User: The target is a tyrosine protein phosphatase from bacteria, possibly one domain of a longer protein, and the binder is an 83-residue minibinder. The sequences are as follows.
Target: MPGPEFYWVDAPAPGRVAVISRPRGSLWLADDMAHLRLAGVDTLVSMLVQGELRELHLDREEHEAKQAGLSFVSLPIPDLSTPMDDAAILPGLYALRDELILGRTVVSHCRMGVGRSPLCVASLLVLLGVPAAEAWRRITVVRGRDVPDTAAQGRWVEALEGLAALG
Starting binder: QKIITKEEFKRIKEEYKEKLEPISKRSDEKYYEHYKKNGGGGLNPELRKIYNELYEEYSKIVDEFMKIKKRYEEQHPDDEDAR

A model of the two together, with the target as the first chain:
């Protein structure tokens, strides 16, 4: 079967951003990374925590992404949660926003594609000036199901919107 | 002793993918059922047991393939496409 499915989200930037289905691990991993690169992806963002990488046979994901010519960014968030440490995640989100401004293609995955990777994409939209409610609405449309998973994830992105509005 | 050709290695890899795919689908189905029921994939003992069993089955098949891959790589040290 072909590689990950893309859920492209309209963003006010020259770059492209998507939630993607989780890459397949083990014997498919190199092929799925190549598929992402051939589709024009520049940066792959994983929201998985370390234990999930092993469980899902994605422990070599960073290595295989880099071998395929992708940049790889790890922003681990426990499932059904928000970022544990704003100081740890915010620089990564601003750097990803800057990649979108520069015309690069950024895609994010988590385990199920309905919680943590939508939070990542919603955050990038907010940092590009999209209101949080509209960011979630755009993602819901392309995913075909309601996001975020939890009210706390929604509030976290709303708080980021407030921060971004200040400057 | 047998030499594995590049074409044979590609075929073997696809055969092992076919063995792994149903286990992978079952793992995702079980996670999704649990997720809908309980709101996520914490350290729930029921899910952990299911995953351990599926992981062991999956890993055994991967280990078998990795022995073949190691032998192929030893026979073809310049073939970087073996990844």
């Amino acid at each position: 079967m072909p590689g990950p499915e893309f859920y492209w989200v309209d963003a006010p930037a020259p770059g492209r951003v998507a939630v993607i289905s989780r890459p397949r691990g083990s014997l498919w991993l190199a092929d799925d990374m190549a598929h992402l690169r051939l589709a024009g992806v520049d940066t792959l963002v994983s929201m998985l925590v370390q234990g999930e990488l092993r469980e899902l046979h994605l422990d070599r994901e960073e290595h295989e992404a880099k071998q395929a010519g992708l940049s790889f960014v790890s922003l681990p968030i426990p499932d059904l949660s928000t970022p544990m440490d704003d100081a740890a995640i915010l620089p990564g989100l601003y750097a990803l926003r800057d990649e979108l401004i520069l015309g690069r293609t950024v895609v994010s995955h988590c385990r199920m594609g309905v919680g943590r990777s939508p939070l990542c994409v919603a955050s990038l939209l907010v940092l590009l000036g999209v209101p949080a409610a509209e960011a979630w609405r755009r993602i819901t449309v392309v995913r075909g199901r309601d996001v975020p998973d939890t009210a706390a994830q929604g509030r976290w992105v709303e708080a980021l919107e407030g921060l971004a509005a200040l400057g | 002793q047998k030499i594995i050709t590049k074409e044979e290695f590609k075929r073997i890899k696809e055969e092992y993918k076919e063995k792994l795919e149903p286990i992978s689908k079952r793992s995702d189905e079980k996670y999704y059922e649990h997720y809908k029921k309980n709101g996520g994939g914490g350290l729930n003992p029921e899910l952990r047991k299911i995953y351990n069993e599926l992981y062991e089955e999956y890993s055994k098949i991967v280990d078998e393939f990795m022995k073949i891959k190691k032998r192929y790589e030893e026979q073809h040290p310049d073939d970087e496409d073996a990844r």
What does the site look like?

Model: Phosphatases of this kind remove phosphate from tyrosines, using a cysteine in the loop that holds the target's Arg111, Met112 and Val114. Beside that loop lie two acids, Asp79 and Asp149. Further along is a greasy patch, Leu27 and Trp28, with Asp31, Ser26 and His57 close by. The binder lays two helices across all this. Nothing here is measured: poses and mutation effects alike are inferred from how a structure prediction model scores the interface.

User: Take K17R/Y35R first, both on helix 1. What happens?

Model: Lys17 packs on the target's Leu27 and Trp28 and pairs with Asp31. Tyr35 packs on Leu80, Met112 and Val114 and hydrogen-bonds to Asp149. The variant outperforms the start in silico and becomes the working design. Arg17 keeps its predecessor's contacts and adds a hydrogen bond to the backbone of Leu27, while Arg35 forms salt bridges with Asp79 and Asp149. Placing positive charge between two acids probably helps, though the two mutations aren't separated.

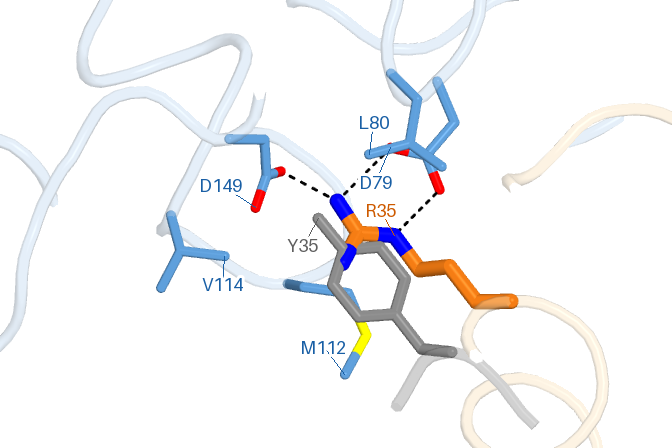
Y35R on the binder, with the old side chain gray, the new one orange, and the target's Asp79, Leu80, Met112, Val114 and Asp149 blue. In every panel, a dashed line is a polar contact in that particular model; the text goes by what most predictions agree on, which may be fewer bonds.

User: Next, N38F/Y55S, one on each helix?

Model: Asn38 has no steady target contact; Tyr55, on helix 2, packs on the target's Arg54 and His57. The pair is predicted to be neutral, so the working design stays. Phe38 finds nothing to touch and Ser55 is too small to replace the tyrosine's packing, but binder Tyr51 gains a hydrogen bond to Arg111, which may compensate.

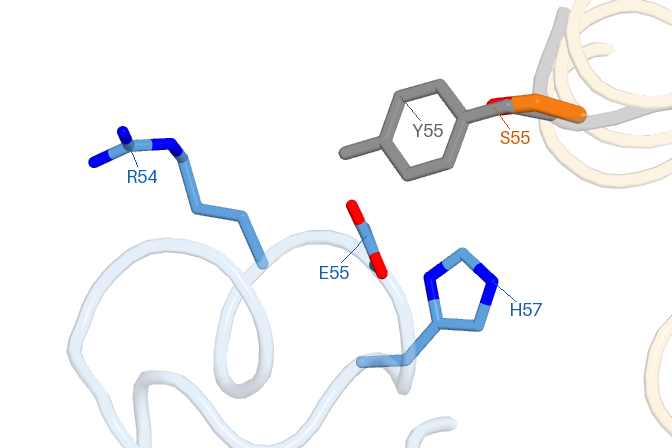
Y55S on the binder, near the target's Arg54, Glu55 and His57.

User: And Y31F/Y55K?

Model: Tyr31, on helix 1, hydrogen-bonds to Asp79 and packs on Arg111; Tyr55 is as before. This variant is predicted to be strongly deleterious and is dropped. Phe31 still packs on Asp79 and Arg111 but has no hydroxyl to hydrogen-bond with, and Lys55 touches nothing steadily. The pose shifts too, costing Arg17 its contacts with Leu27 and Asp31. A lysine near the target's Arg54 may be repelled, but the two mutations can't be told apart.

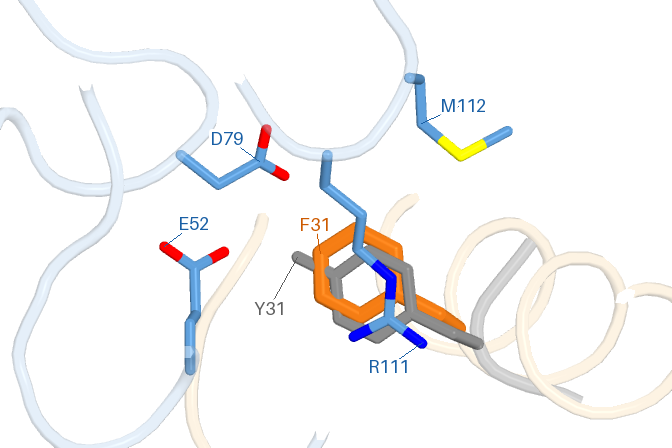
Y31F on the binder, with the target's Glu52, Asp79, Arg111 and Met112.

User: What about L20F/Y58F?

Model: Leu20, in the middle of helix 1, packs on Leu27 and Trp28, while Tyr58 on helix 2 packs on Ser26 and His57. Predicted affinity decreases sharply, and the working design is kept. The model no longer places the binder with confidence, so there are no new contacts to read. Phe20 may be too bulky for the leucine's place.

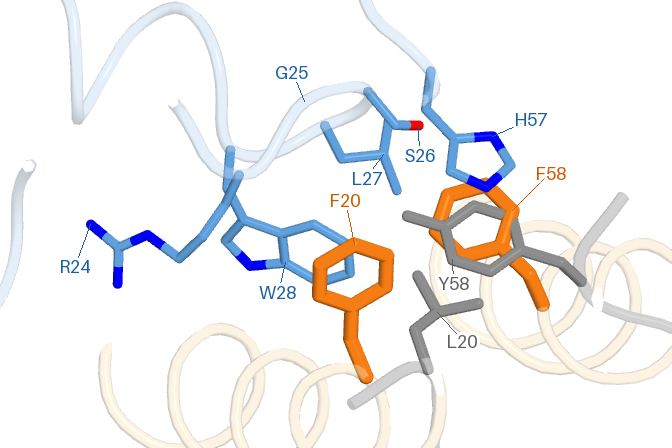
L20F and Y58F on the binder, around the target's Ser26, Leu27, Trp28 and His57.

User: Then L20M/G39M, with a less bulky change at 20?

Model: Gly39, in the loop between the helices, only grazes the target's Leu80, so Leu20 has the larger contact. The variant underperforms by a wide margin in silico and isn't carried forward. Again no reliable pose emerges. Methionine is greasy as well, so polarity can't be the reason; its different shape might be.

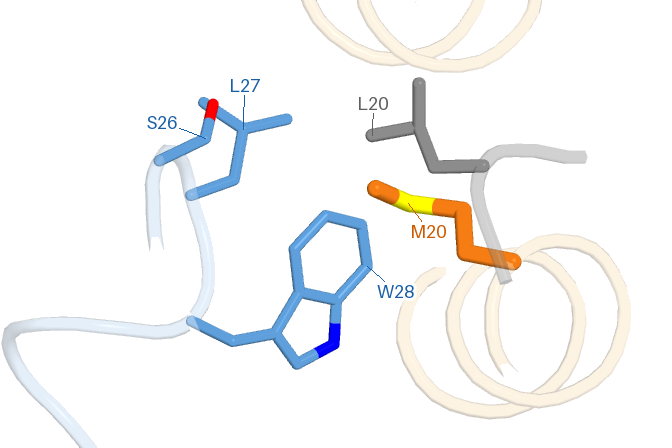
L20M on the binder, facing the target's Ser26, Leu27 and Trp28.

User: How does Y16K/R17Q/Y31F/R35D do, all on helix 1?

Model: Tyr16 just brushes Leu27. Arg17 pairs with Asp31, Tyr31 bonds to Asp79, and Arg35 bridges to Asp79 and Asp149. The combination is predicted to be highly deleterious, and the working design stands. The docking becomes unreliable. The likeliest reason is charge: Gln17 can't form a salt bridge, and Asp35 would face two acids.

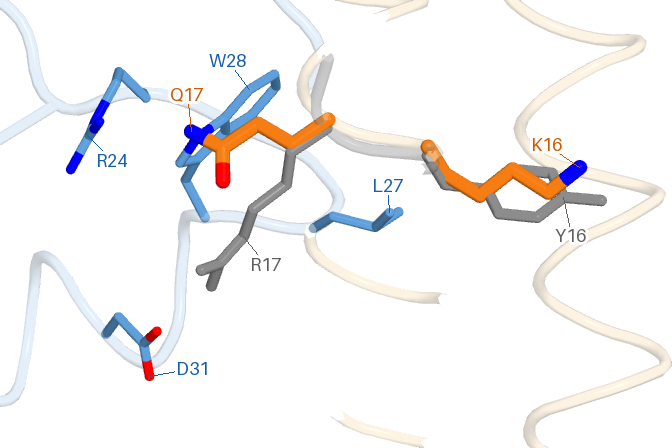
Y16K and R17Q on the binder, laid onto the earlier pose, near the target's Arg24, Leu27, Trp28 and Asp31.

User: Y31W/R35I/Y55L/F65N?

Model: Besides the roles already described for 31, 35 and 55, Phe65 on helix 2 packs on the target's Leu27. In silico this variant falls far behind, so it is set aside. No trustworthy pose is left to inspect. Ile35 gives up the charge that meets the two aspartates, and Asn65 puts a polar group against a leucine; either could contribute.

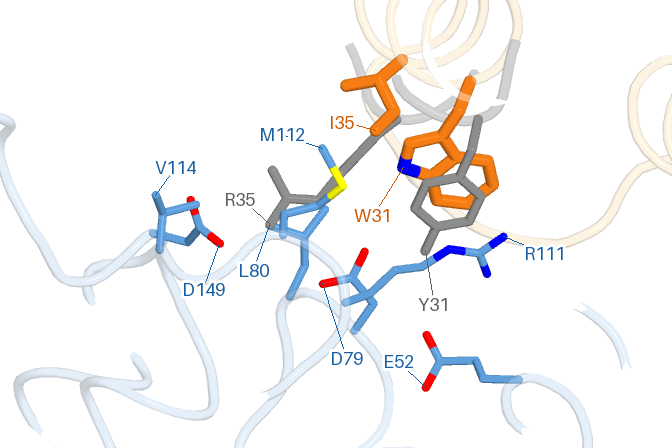
Y31W and R35I on the binder, laid onto the earlier pose, near the target's Asp79, Arg111, Met112 and Asp149.

User: What of L20V/E21M, neighbours on helix 1?

Model: Leu20 has its packing on Leu27 and Trp28; Glu21 makes only slight contact with Met1 and Trp28. Predicted affinity drops heavily, and the working design is unchanged. The binder loses its confident placement. Valine is smaller than leucine and may fill the greasy patch less well, though Met21 could share the blame.

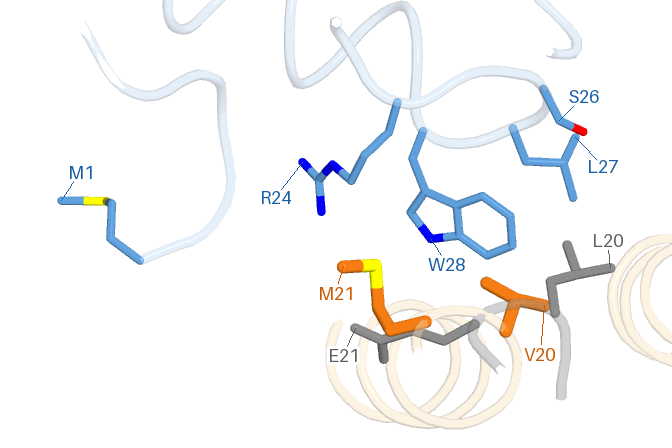
L20V and E21M on the binder, beside the target's Met1, Leu27 and Trp28.

User: L20W/F65R?

Model: Both old residues pack on the target's Leu27, from different helices, and Leu20 also reaches Trp28. The variant is predicted to be severely deleterious and goes no further. The model finds no dependable pose. A large Trp20 and a charged Arg65 both look ill-suited to a greasy patch, but which matters more is unknown.

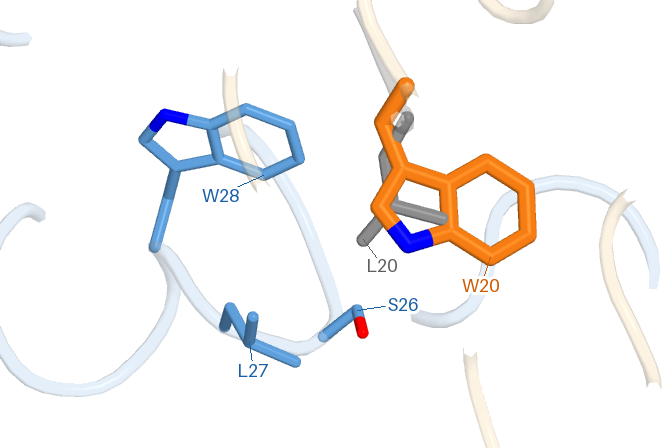
L20W on the binder, laid onto the earlier pose, with the target's Ser26, Leu27 and Trp28.

User: And E21Y/Y51R/F65L/R83K?

Model: Tyr51, on helix 2, packs on the target's Glu55 and hydrogen-bonds to its backbone. Arg83, at the tail end, forms a salt bridge with Glu64 and packs on Gln67. Glu21 and Phe65 are as described. This one also underperforms greatly, leaving the working design in place. With no confident pose, the contacts don't say why. Leu65 and Lys83 are mild swaps on paper, so nothing singles out a culprit.

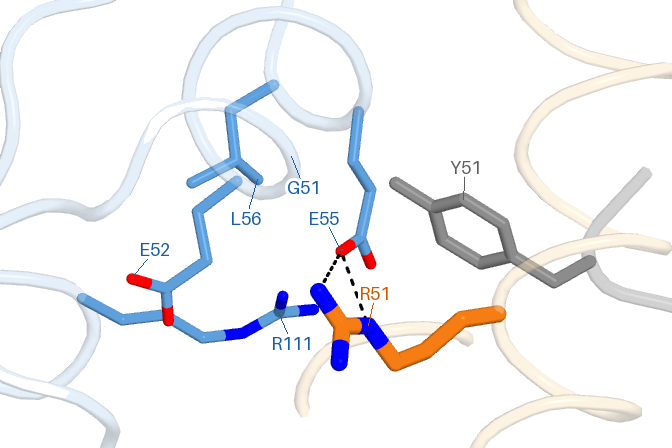
Y51R on the binder, near the target's Glu52, Glu55, Leu56 and Arg111.

User: Y31F comes up again in Y31F/K60A. What does it do there?

Model: Lys60, on helix 2, has no steady target contact, so Tyr31 is the residue at the interface. The predicted effect is strongly deleterious, and the mutations are discarded. Phe31 keeps its packing on Asp79 and Arg111, and Ala60 touches nothing. The visible loss is the hydrogen bond to Asp79, which may matter but hardly explains so large a fall.

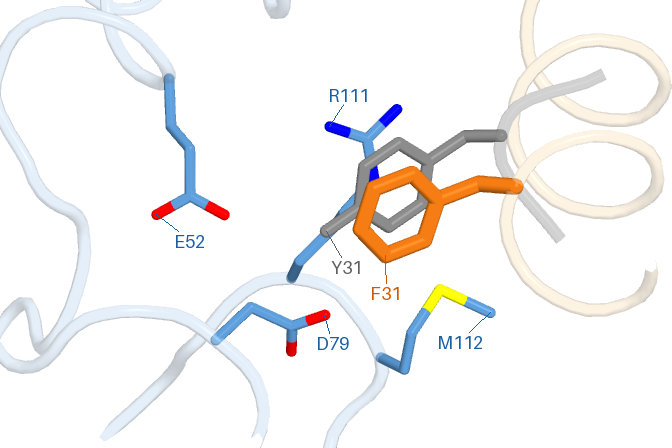
Y31F on the binder, with the target's Glu52, Asp79, Arg111 and Met112.

User: Then R17K/Y31F/Y51M/Y58F?

Model: The old residues are Arg17 at Leu27, Trp28 and Asp31, Tyr31 at Asp79 and Arg111, Tyr51 at Glu55, and Tyr58 at Ser26 and His57. The set comes out predicted neutral, and the working design remains. Lys17 keeps the salt bridge and packing, Phe31 packs on Arg111 and Met112, Met51 only skims Arg111, and Phe58 adds Trp28 to its neighbours. That extra aromatic contact may offset the lost hydrogen bonds. So Y31F isn't ruinous in every setting.

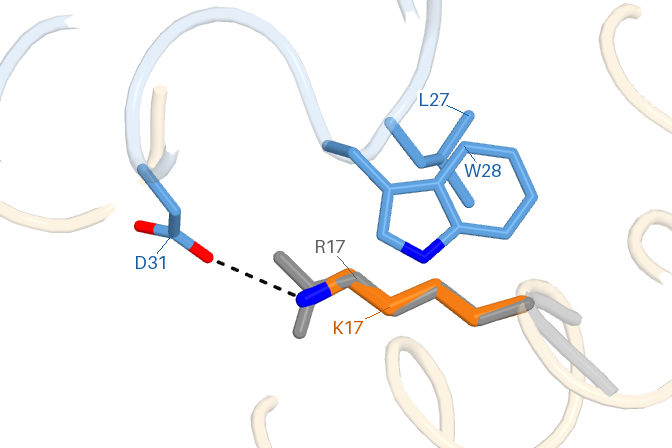
R17K on the binder, facing the target's Leu27, Trp28 and Asp31.

User: Y31W/Y58S?

Model: Tyr31 bonds to Asp79, and Tyr58 packs on Ser26 and His57. Predicted affinity decreases by a large amount, so neither mutation is kept. Yet Trp31 retains the hydrogen bond and packs on Asp79, Arg111 and Met112, and binder residues Ser27 and Asp28 gain polar contacts with Arg111. Ser58 keeps only a hydrogen bond to His57. Losing the aromatic ring at 58 is a plausible cause, though unproven.

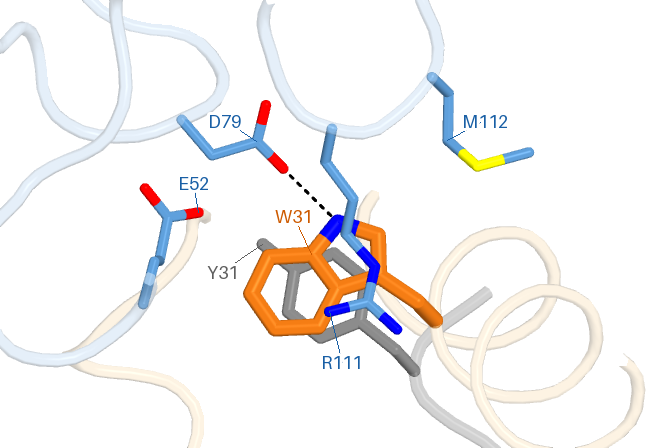
Y31W on the binder, among the target's Glu52, Asp79, Arg111 and Met112.

User: How about G39V/Y58Q?

Model: Gly39 merely grazes Leu80, so Tyr58's packing is the main thing at stake. The variant is predicted to be deleterious, and the working design holds. Val39 has no steady contact. Gln58 hydrogen-bonds to His57 and packs on it but leaves Ser26, even as Tyr31 gains Met112. A polar chain probably replaces an aromatic one poorly here.

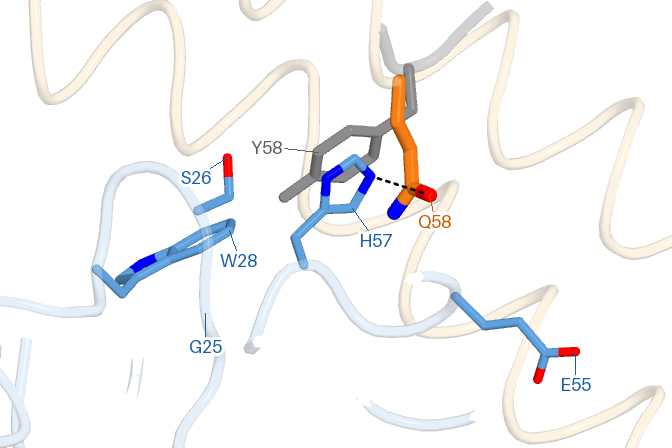
Y58Q on the binder, near the target's Ser26, Trp28, Glu55 and His57.

User: K13E/Y55L?

Model: Lys13, early in helix 1, lightly touches Leu27, and Tyr55 packs on Arg54 and His57. The pair underperforms in silico and is not adopted. Glu13 touches Leu27 just as lightly, while Leu55 makes only weak contact with Arg54 and His57. Elsewhere, Val62 loses its packing on Leu27 and Arg83 its salt bridge with Glu64, though Tyr51 gains a bond to Arg111. Leucine's lack of an aromatic ring may weaken the contact at 55.

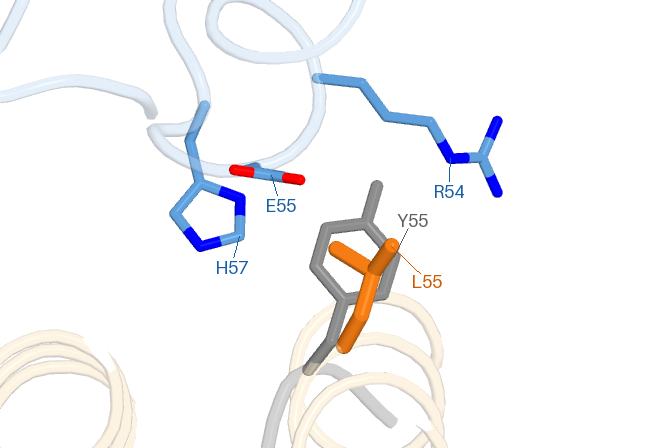
Y55L on the binder, with the target's Arg54, Glu55 and His57.

User: And E21A/G40L/Y51M/Y58F?

Model: Glu21 barely meets Met1 and Trp28, Gly40 in the loop barely meets Leu80, Tyr51 holds Glu55, and Tyr58 packs on Ser26 and His57. This variant is predicted to be beneficial and becomes the new working design. Ala21 now packs on Trp28, Leu40 on Leu80, and Phe58 on Ser26, Trp28 and His57, while Met51 makes only faint contact. More greasy surface against greasy residues is the likely gain, but credit can't be divided among the four.

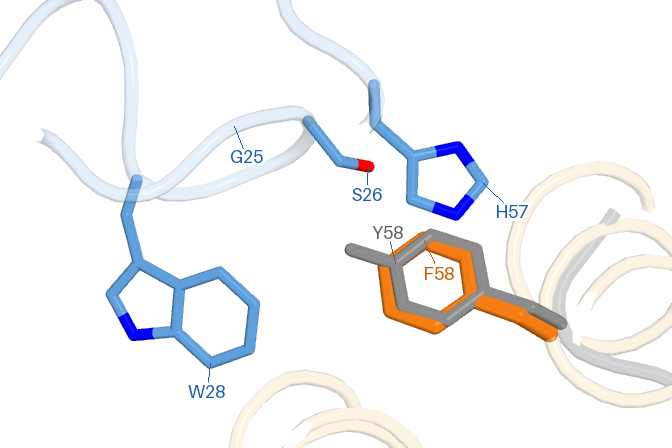
Y58F on the binder, near the target's Ser26, Trp28 and His57.

User: Which design is best overall, and how does it differ from the start?

Model: It is this last one, carrying K17R/E21A/Y35R/G40L/Y51M/Y58F, and it outperforms the start by a large margin in silico.
Final binder: QKIITKEEFKRIKEEYREKLAPISKRSDEKYYEHRKKNGLGGLNPELRKIMNELYEEFSKIVDEFMKIKKRYEEQHPDDEDAR

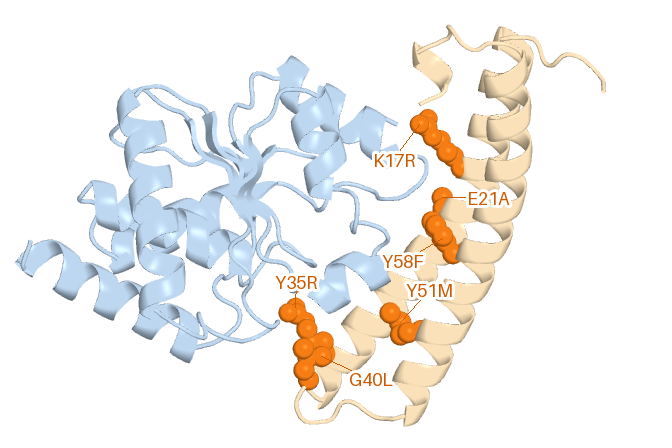
The whole final complex, target pale blue and binder pale orange, with the side chains that differ from the start as orange spheres.

User: So what does this target want from a binder?

Model: The predictions favor a greasy core against Leu27 and Trp28, flanked by well-placed charge. At binder position 20, keep leucine: Phe, Met, Val and Trp all sit in variants that fail badly, though always with a partner mutation. Position 65 looks best as Phe, since Asn, Arg and Leu appear only in failing combinations. Position 58 wants an aromatic, with Phe present in the best design; Ser and Gln coincide with losses. Small Ala21 and greasy Leu40 suit Trp28 and Leu80, on the evidence of one joint variant.

For charge, position 17 wants a positive side chain facing Asp31, and Lys or Arg seems to serve. Arg35 suits Asp79 and Asp149; avoid an acid there, and probably a greasy residue too. Tyr31 is the safer choice for its bond to Asp79, but Phe gives mixed results.

Positions 51 and 55 look more forgiving: Met51 is in the best design, and Ser55 is tolerated in a neutral pair. Even so, Arg51, Lys55 and Leu55 all occur in variants that lose ground. Above all, avoid polar or charged side chains against the Leu27 and Trp28 patch, and negative charge facing the target's acids. These remain predictions; whether any of these designs really binds is unknown.